# Fitting an antibody Fv to the loops of a thioesterase-like protein

A site built mostly from loops poses a mixed chemical problem: exposed backbone needs hydrogen-bond partners, hydrophobic side chains need cover, and the charges between them are costly to bury alone. An antibody Fv faced such a surface on a bacterial fluoroacetyl-CoA-specific thioesterase-like domain-containing protein.

Target sequence: MKPEFKEGLSAEVEKETTEADSAPHLARPVFSTPAMVALMERTSIALLKPYMEEGENSVGAKICVSHIAGTIIGQKVRCKSTVEAIAGRRVTFAVVAYNEKEKIGEGTHERVVIQAKRFAAQ

Starting Fv: VH: QVQLVQSGAEVKKPGASVKVSCKASGYTFTRSYINWMRQAPGQGLEWMGWINANLGTTKYADKFQGRVTFTLDTSISTAYMELSRLRSDDTAVYYCARFDVVTNEGFDYWGQGTLVTVSS VL: DVVMTQSPLSLPVTLGQPASISCRSSQSLEEIGGLFGLHWYLQKPGQSPQLLIYKDSNRFSGVPDRFSGSGSGTDFTLKISRVEAEDVGVYYCMQLLFAPVTFGQGTKLEIK

Co-folded model of the target and the binder:
């Protein structure tokens, strides 16, 4: 990781929710817990990306979140990820998600920074 | 103020198609689903499906799957319902109604209704 | 399909008296966050349905406070504390949690 990488860094991702983010059996699609988790993971990956060195990547190690409010598909959602702790290659993120009205979820995500397999083809 | 204005009454023969329009005003059209209901003379309300006015995605009640199509013209804040292969038991008043995804207050505003009469 | 069963189907009421309409769903309408629930509509003679109560107990804008909704799960009630002449029409309950969206059969309220 580049030397500028430190605790307190953050990133934010916004997306428009679609039926792909929902359980299909409902009369109206609702933004699913798995889709919220995916947004939180994507936001944490986006946070890391500017600080990655050549050949580095990350893998998800843990997700622990509460889904505390529902969201009708067709709203925008946004997630903020903040670096809460760094322990060697392990990074812990505080993650919070919102819809257009309120906070919908919060918790922690852990990623492990790894050396990806060789990019010899490059 | 929110308003939904539907196209006028239609008389059709069995086997024909009908296309009903629903023009919205007074709110952000793309923030809503447009739901379609019908009501046969002297009977209750029946849901036909919805269209997401932002995404253009649809859900049809199984009873109407393959006969009904919902479309949009977002440039004029208008939704359309087309029902094909009409039968005499399709005679009903057809309603559009709004569902705003942010307020989430159910079908809060309805069009005035469009009578479709199917007779041989 | 979720069946919505209203009772009574016919409700003659004396002006100024209370009225009560029951709606029962064949499946529970409880869900996390309270996003959906049960809705009540009035269709006055010759008019489109109009929203009265959304998500069990919330009065829609402009609805008089003599209308109240209650209940949860499978059992819901609409009450009118004092019936007025303008309250005549057919009342429908509706669920929009499960596809297809379904309505009760209607309760026709009339003045005696």
């Amino acid at each position: 990781m580049k030397p500028e990488f430190k605790e307190g860094l953050s990133a934010e991702v916004e997306k428009e929710t679609t039926e792909a983010d929902s359980a299909p059996h409902l009369a109206r699609p609702v933004f699913s817990t798995p889709a919220m988790v995916a947004l939180m993971e994507r936001t944490s990956i986006a946070l890391l990306k500017p600080y990655m060195e050549e050949g580095e990547n990350s893998v998800g190690a843990k997700i622990c979140v509460s889904h505390i409010a529902g969201t009708i598909i067709g709203q925008k959602v946004r997630c903020k990820s903040t670096v809460e702790a760094i322990a060697g290659r392990r990074v812990t993120f505080a993650v919070v998600a919102y819809n257009e009205k309120e906070k919908i979820g919060e918790g922690t995500h852990e990623r492990v920074v790894i050396q990806a397999k060789r990019f010899a083809a490059q | 103020q929110v308003q939904l204005v539907q196209s006028g009454a239609e008389v059709k023969k069995p086997g024909a198609s009908v296309k009903v329009s629903c023009k919205a005003s007074g709110y952000t059209f793309t923030r809503s689903y447009i739901n379609w209901m019908r009501q046969a003379p002297g009977q209750g309300l029946e849901w036909m499906g919805w269209i997401n006015a932002n995404l253009g995605t649809t859900k049809y009640a199984d009873k109407f799957q393959g006969r009904v199509t919902f479309t949009l013209d977002t440039s004029i804040s208008t939704a359309y319902m087309e029902l094909s292969r009409l039968r005499s038991d399709d005679t009903a008043v057809y309603y559009c109604a709004r569902f705003d995804v942010v307020t989430n207050e159910g079908f809060d505003y309805w069009g005035q209704g469009t009578l479709v009469t199917v007779s041989s | 399909d979720v069946v919505m069963t209203q009772s009574p189907l016919s409700l003659p009421v004396t002006l100024g008296q209370p009225a009560s309409i029951s709606c029962r769903s064949s499946q529970s309408l409880e869900e996390i966050g309270g996003l959906f629930g049960l809705h009540w509509y009035l269709q006055k003679p010759g008019q489109s349905p109009q929203l009265l109560i959304y998500k069990d107990s919330n009065r829609f804008s402009g609805v008089p406070d003599r209308f109240s909704g209650s209940g949860s799960g499978t059992d819901f009630t609409l009450k009118i504390s004092r019936v007025e002449a303008e309250d005549v029409g057919v009342y429908y309950c509706m669920q929009l949690l499960f596809a297809p969206v379904t309505f009760g059969q209607g309760t026709k309220l009339e003045i005696k």

All structures were computed, and each replacement's effect was inferred from a model's assessment of the interface rather than measured. H: and L: mark the binder's heavy and light chains, and unprefixed residues belong to the target. Numbering runs sequentially along each chain.

In the starting model, H:Y33 and H:W50 lay against P29, H:F99 and L:F36 met R28 and I72, and L:L35 covered V30, G70 and I72. Hydrogen bonds reached E16, E19, Q75 and the backbone of A27 and I73. Each round modified the incumbent, the best design so far, and was judged against it.

## Round 1: H:Y33N

Replacing H:Y33 with asparagine made no appreciable difference to the prediction, so the starting design stayed. The tyrosine had rested on P29 and hydrogen-bonded to the I73 backbone, whereas the shorter asparagine only grazed R28. The contacts did not explain why giving up those interactions cost so little.

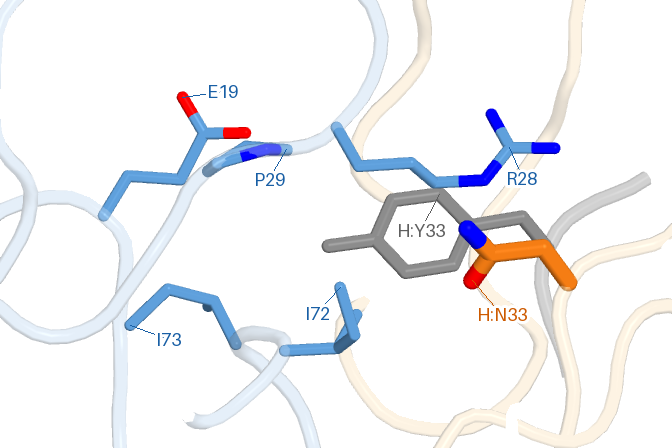
H:Y33N, with the old side chain in gray, the new one in orange, and target residues E19, R28, P29, I72 and I73 in blue. Throughout, dashed lines are the polar contacts of just the one model drawn; some don't hold up in repeat predictions, and the text doesn't count them.

## Round 2: L:L96R and L:L97I

Together, L:L96R and L:L97I produced a predicted loss and were discarded. L:L96 had leaned on R28, and L:L97 had made a main-chain hydrogen bond with the A27 backbone. Neither new residue could be placed reliably. Repulsion between the incoming arginine and R28 was a plausible cause, though its effect could not be separated from the isoleucine's.

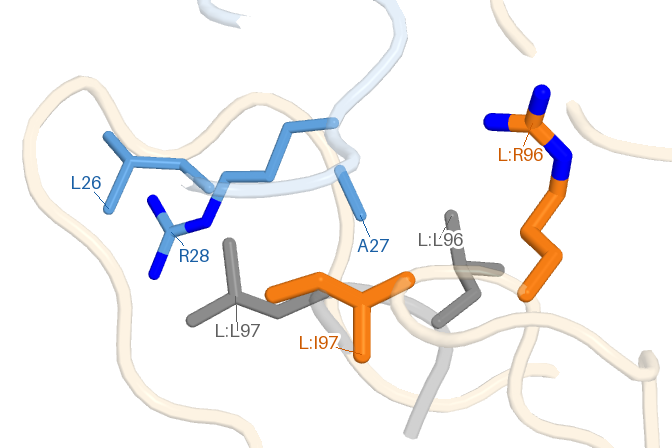
L:L96R and L:L97I with target residues L26, A27 and R28.

## Round 3: H:V101T and L:F98I

The pair H:V101T and L:F98I came out level with the incumbent and was not kept. Threonine, shaped like valine but more polar, preserved the I72 packing and the hydrogen bond from its own backbone to Q75, while losing the packing against Q75. L:F98 had only brushed A27, and isoleucine remained similarly peripheral beside H25 and A27.

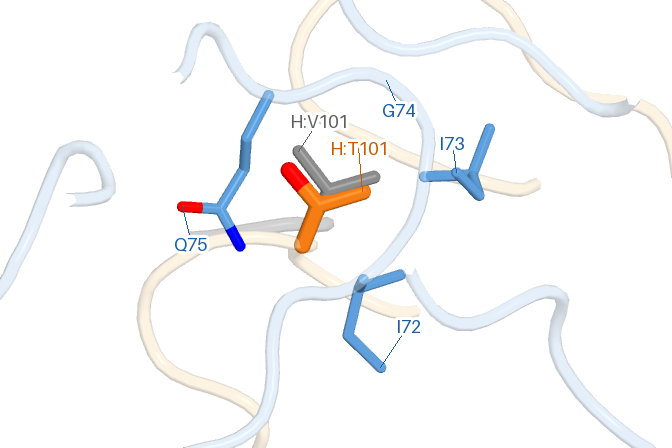
H:V101T with target residues I72, I73, G74 and Q75.

## Round 4: H:N104D and L:A99V

With H:N104D and L:A99V, the prediction hardly moved, and the incumbent stood. Aspartate turned marginal contacts into a salt bridge with R28 and packing against I72. Valine kept alanine's contact with A27, reached L26 and formed a backbone-to-backbone hydrogen bond with H25. Elsewhere, H:Y33 gained a hydrogen bond to E19, while L:F36 left I72. The cost of stripping water from polar groups may have offset the added interactions.

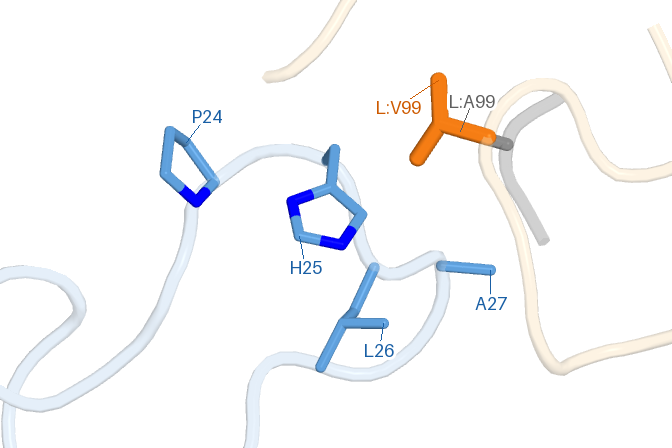
L:A99V with target residues P24, H25, L26 and A27.

## Round 5: L:E30D

L:E30D was neutral in the model and was set aside. It shortened an acidic side chain in CDR-L1 without changing its charge, and neither version held a steady contact with the target.

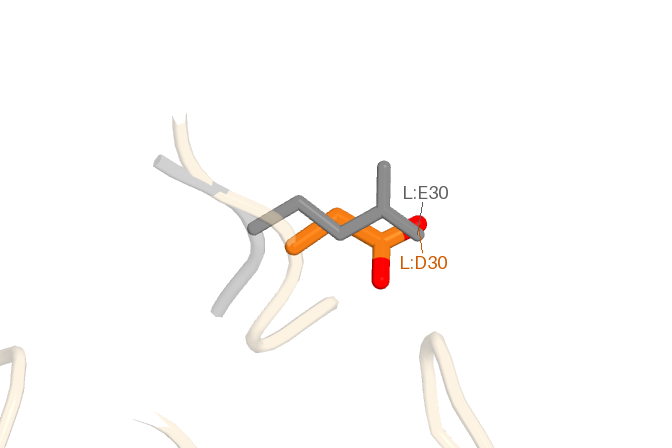
L:E30D, with no target residue close enough to be drawn.

## Round 6: H:N54K

H:N54K brought a predicted gain and became part of the incumbent. This CDR-H2 asparagine had hydrogen-bonded to E16. Lysine formed a salt bridge with the same glutamate and also donated a hydrogen bond to the G74 backbone, so its charge and longer reach probably both helped. The surroundings of R28 shifted too: H:Y33 settled against it and H:N35 hydrogen-bonded to it, while L:L96 lost its packing there.

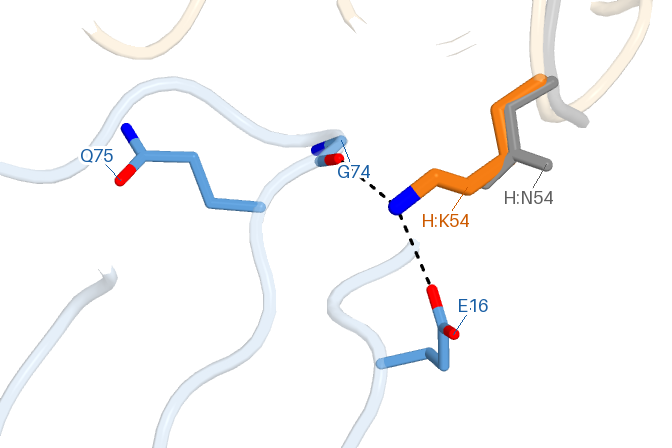
H:N54K with target residues E16, G74 and Q75.

## Round 7: L:G33L and L:F98H

Combining L:G33L with L:F98H gave a predicted gain, and both were carried forward. The glycine in CDR-L1 had made no lasting contact, but leucine lay across H67, A69 and G70. Histidine, like the phenylalanine before it, merely skimmed A27, and H:L55 came away from T18. The surface newly covered by leucine was the likelier explanation, although it was never tested alone.

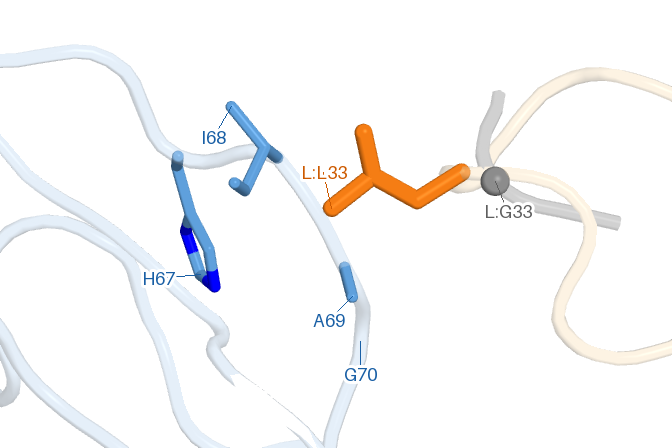
L:G33L with target residues H67, I68, A69 and G70.

## Round 8: L:H98Y

L:H98Y yielded neither a predicted gain nor a loss, so histidine remained. It had been in glancing contact with A27, and tyrosine reached H25 and A27 just as lightly. None of the side chains tried here engaged the target closely, suggesting a tolerant position on the rim.

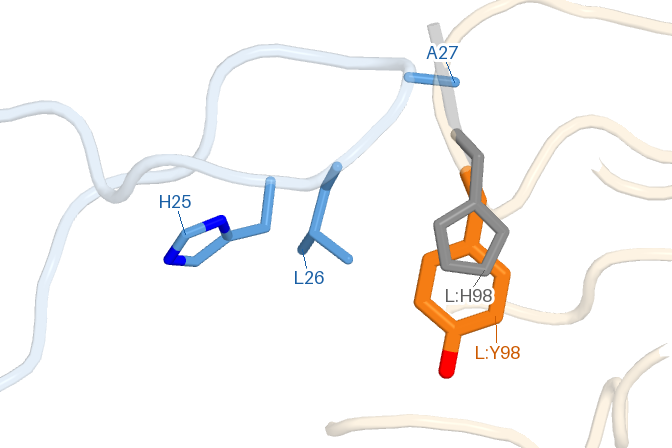
L:H98Y with target residues H25, L26 and A27.

## Round 9: L:F36K

After L:F36K, the prediction was essentially unchanged, and phenylalanine was retained. Its ring had packed against R28 and V30, whereas lysine only grazed R28. L:L35 also lost its packing with I72, as did L:A99 with A27. Thinner packing and a positive charge near arginine might have been expected to hurt, and the contacts left this tolerance unexplained.

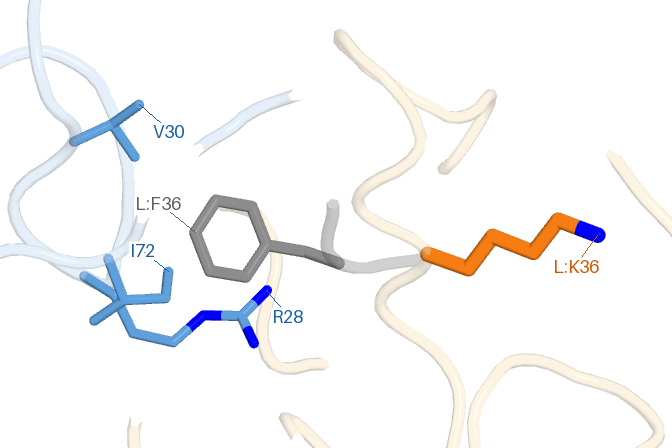
L:F36K with target residues R28, V30 and I72.

## Round 10: H:Y33W, H:N35Q, H:V101I and L:L97W

The set H:Y33W, H:N35Q, H:V101I and L:L97W led to a predicted loss and was dropped. H:W33 still covered P29 and I72 but lacked tyrosine's hydrogen bond to the I73 backbone, and H:Q35 gave up the bond to R28. H:I101 kept valine's contacts and added G74.

Around A27, the bulky L:W97 lost leucine's main-chain hydrogen bond, H:W50 lost its bond, and L:A99 lost its packing. L:F36 also left V30. Since the I73 bond had been dispensable in round 1, the disruption at A27 seemed a stronger suspect, but no single replacement could be blamed.

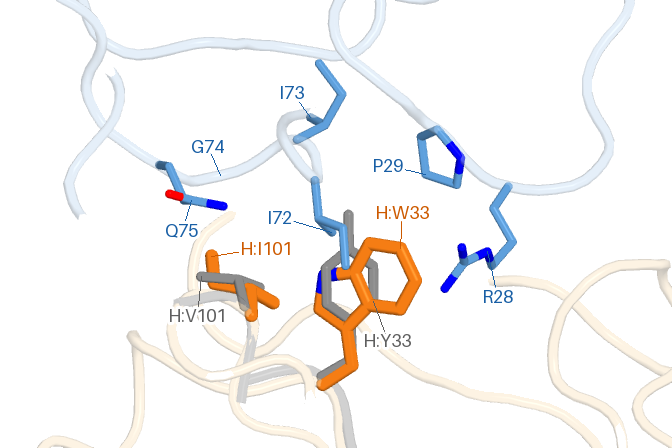
H:V101I and H:Y33W with target residues R28, P29 and I72 through Q75.

## Round 11: L:L96E

On its own, L:L96E delivered a predicted gain and was adopted. By then the leucine made only faint contact with A27 and R28. Glutamate formed a salt bridge with R28, apparently outweighing the loss of packing between H:V102 and Q75. A countercharge would suit an arginine flanked by aromatic rings, a reading that also fitted the predicted loss in round 2, when this position carried arginine.

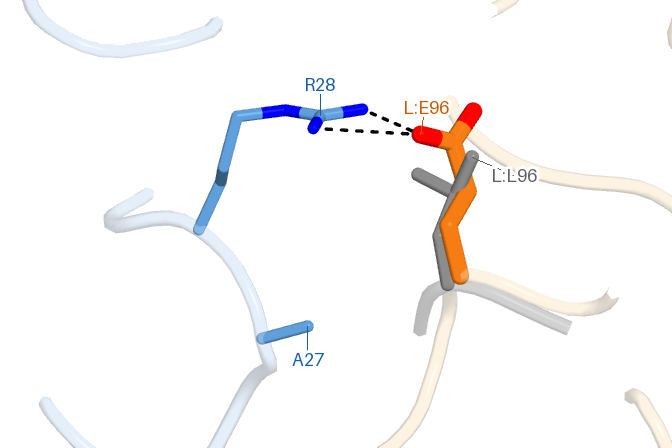
L:L96E with target residues A27 and R28.

## Round 12: H:F99Y and H:V101S

H:F99Y and H:V101S left the prediction about where it was, and neither was kept. Tyrosine sat against R28 and I72 as phenylalanine had. Serine, like threonine earlier, retained the I72 contact and its backbone hydrogen bond to Q75 but no longer packed against Q75. That bond needed no particular side chain, which may explain the tolerance. Elsewhere, H:N52 bonded to the I73 backbone, H:K54 packed against G74 and H:V102 regained Q75, while L:F36 slipped off I72.

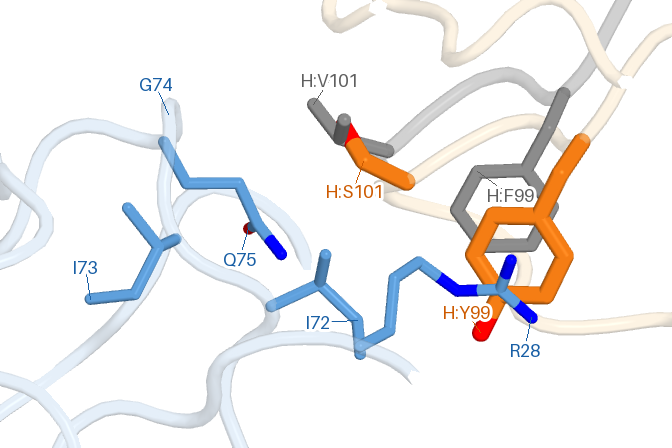
H:F99Y and H:V101S with target residues R28 and I72 through Q75.

## Round 13: H:N104D and H:E105Q

Introducing H:N104D and H:E105Q had no clear predicted effect, and the incumbent held. H:N104 had just reached I72, but aspartate made no steady contact, nor did either side chain at H:105. The salt bridge this aspartate had formed in round 4 did not return, perhaps because L:E96 now paired with R28.

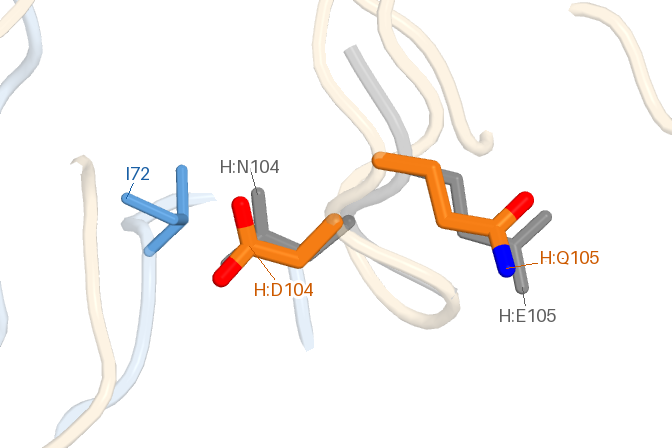
H:N104D and H:E105Q with target residue I72.

## Round 14: H:E105Y, L:L29V, L:E30P and L:E31I

H:E105Y, L:L29V, L:E30P and L:E31I together registered a predicted gain, and all four entered the incumbent. None of these positions contacted the target consistently, before or after. L:L97 picked up packing against L26 and L:F36 lost it with I72, which hardly accounted for the result. Proline may have stiffened CDR-L1, or removing three glutamates may have altered longer-range electrostatics, but both ideas remained conjecture.

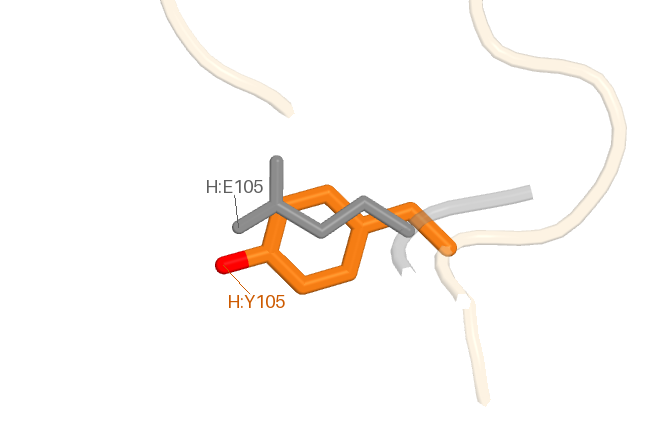
H:E105Y, with no target residue near enough to be shown.

## Round 15: L:L35T

L:L35T incurred a predicted loss, so leucine stayed. It had spanned V30, G70 and I72, whereas the shorter, more polar threonine only brushed G70 and I72. H:N52 gained a hydrogen bond to the I73 backbone, and a close approach of like charges between L:K55 and K101 disappeared, yet these changes did not compensate. The patch appeared to need a hydrophobic side chain with sufficient reach.

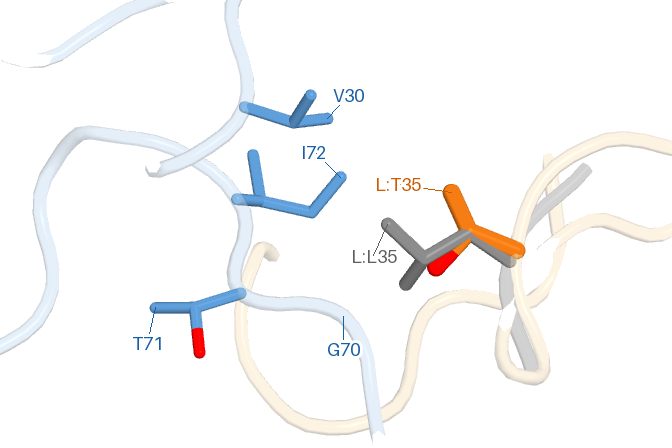
L:L35T with target residues V30, G70, T71 and I72.

## Round 16: H:W50R and H:N104W

Pairing H:W50R with H:N104W caused a large predicted loss, and both were rejected. H:W50 had hydrogen-bonded to the A27 backbone while lying against R28 and P29. Arginine kept only P29 and brought positive charge into the neighborhood of R28. H:K59 also parted from A27, and L:L97 from L26.

H:W104 packed against G70 and I72, where asparagine had only skimmed I72 and K101, and H:N52 bonded to the I73 backbone. Losing the H:W50 indole was the more plausible cause, though the added bulk at H:104 could not be cleared.

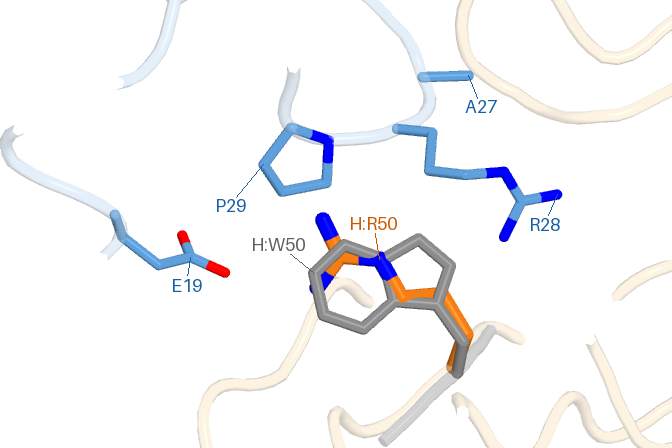
H:W50R with target residues E19, A27, R28 and P29.

## Round 17: L:V101I

L:V101I roughly tied with the incumbent in the prediction and was not adopted. The extra carbon turned a marginal contact with A27 into closer packing, apparently too small a change to matter.

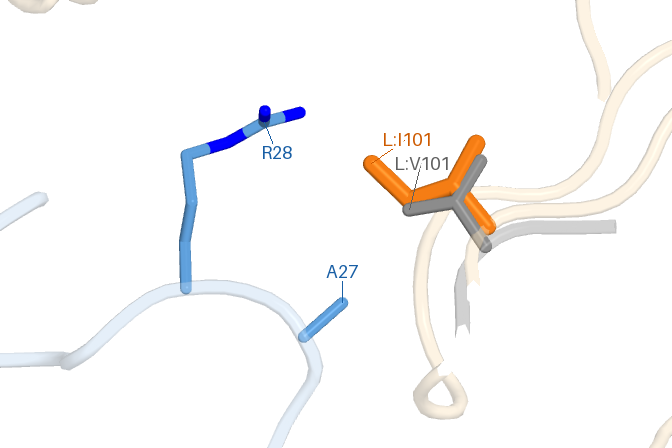
L:V101I with target residues A27 and R28.

## The resulting design and what the predictions favored

The best design was the incumbent from round 14, a large predicted gain over the start, with a confidently modelled interface. It carried H:N54K, H:E105Y, L:L29V, L:E30P, L:E31I, L:G33L, L:L96E and L:F98H.

Final Fv: VH: QVQLVQSGAEVKKPGASVKVSCKASGYTFTRSYINWMRQAPGQGLEWMGWINAKLGTTKYADKFQGRVTFTLDTSISTAYMELSRLRSDDTAVYYCARFDVVTNYGFDYWGQGTLVTVSS VL: DVVMTQSPLSLPVTLGQPASISCRSSQSVPIILGLFGLHWYLQKPGQSPQLLIYKDSNRFSGVPDRFSGSGSGTDFTLKISRVEAEDVGVYYCMQELHAPVTFGQGTKLEIK

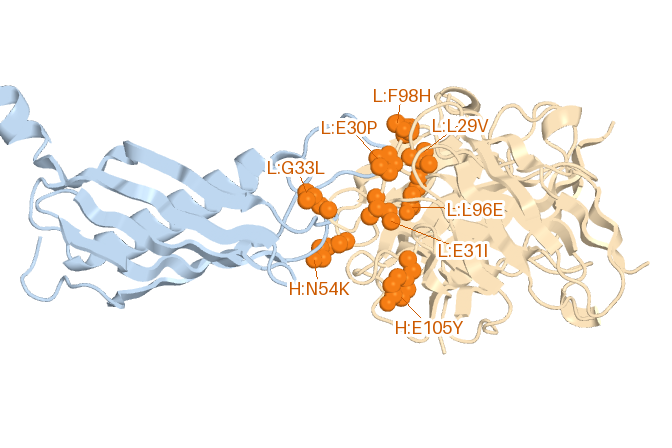
The whole final complex, with the target in pale blue, the binder in pale orange and the side chains that differ from the start as orange spheres.

The predictions most clearly favored complementary charges: lysine at H:54 for E16 and glutamate at L:96 for R28, each supported by a single replacement. They also favored hydrophobic cover, with leucine at L:35 over V30, G70 and I72 and, less certainly, leucine at L:33 along H67 to G70.

The loop from L26 to P29 was best served by tryptophan at H:50 and leucine at L:97, both hydrogen-bonded to the A27 backbone, although that evidence came from combined replacements. Aromatic rings at H:33, H:99 and L:36 and valine at H:101 completed the central packing but tolerated some change.

The predictions argued against a short polar residue at L:35 and, more tentatively, against positive charge at L:96 or H:50 and bulk at L:97. Extra contacts alone were often neutral. The favored binder paired the site's charges and covered its hydrophobic patch while keeping the A27 backbone hydrogen-bonded.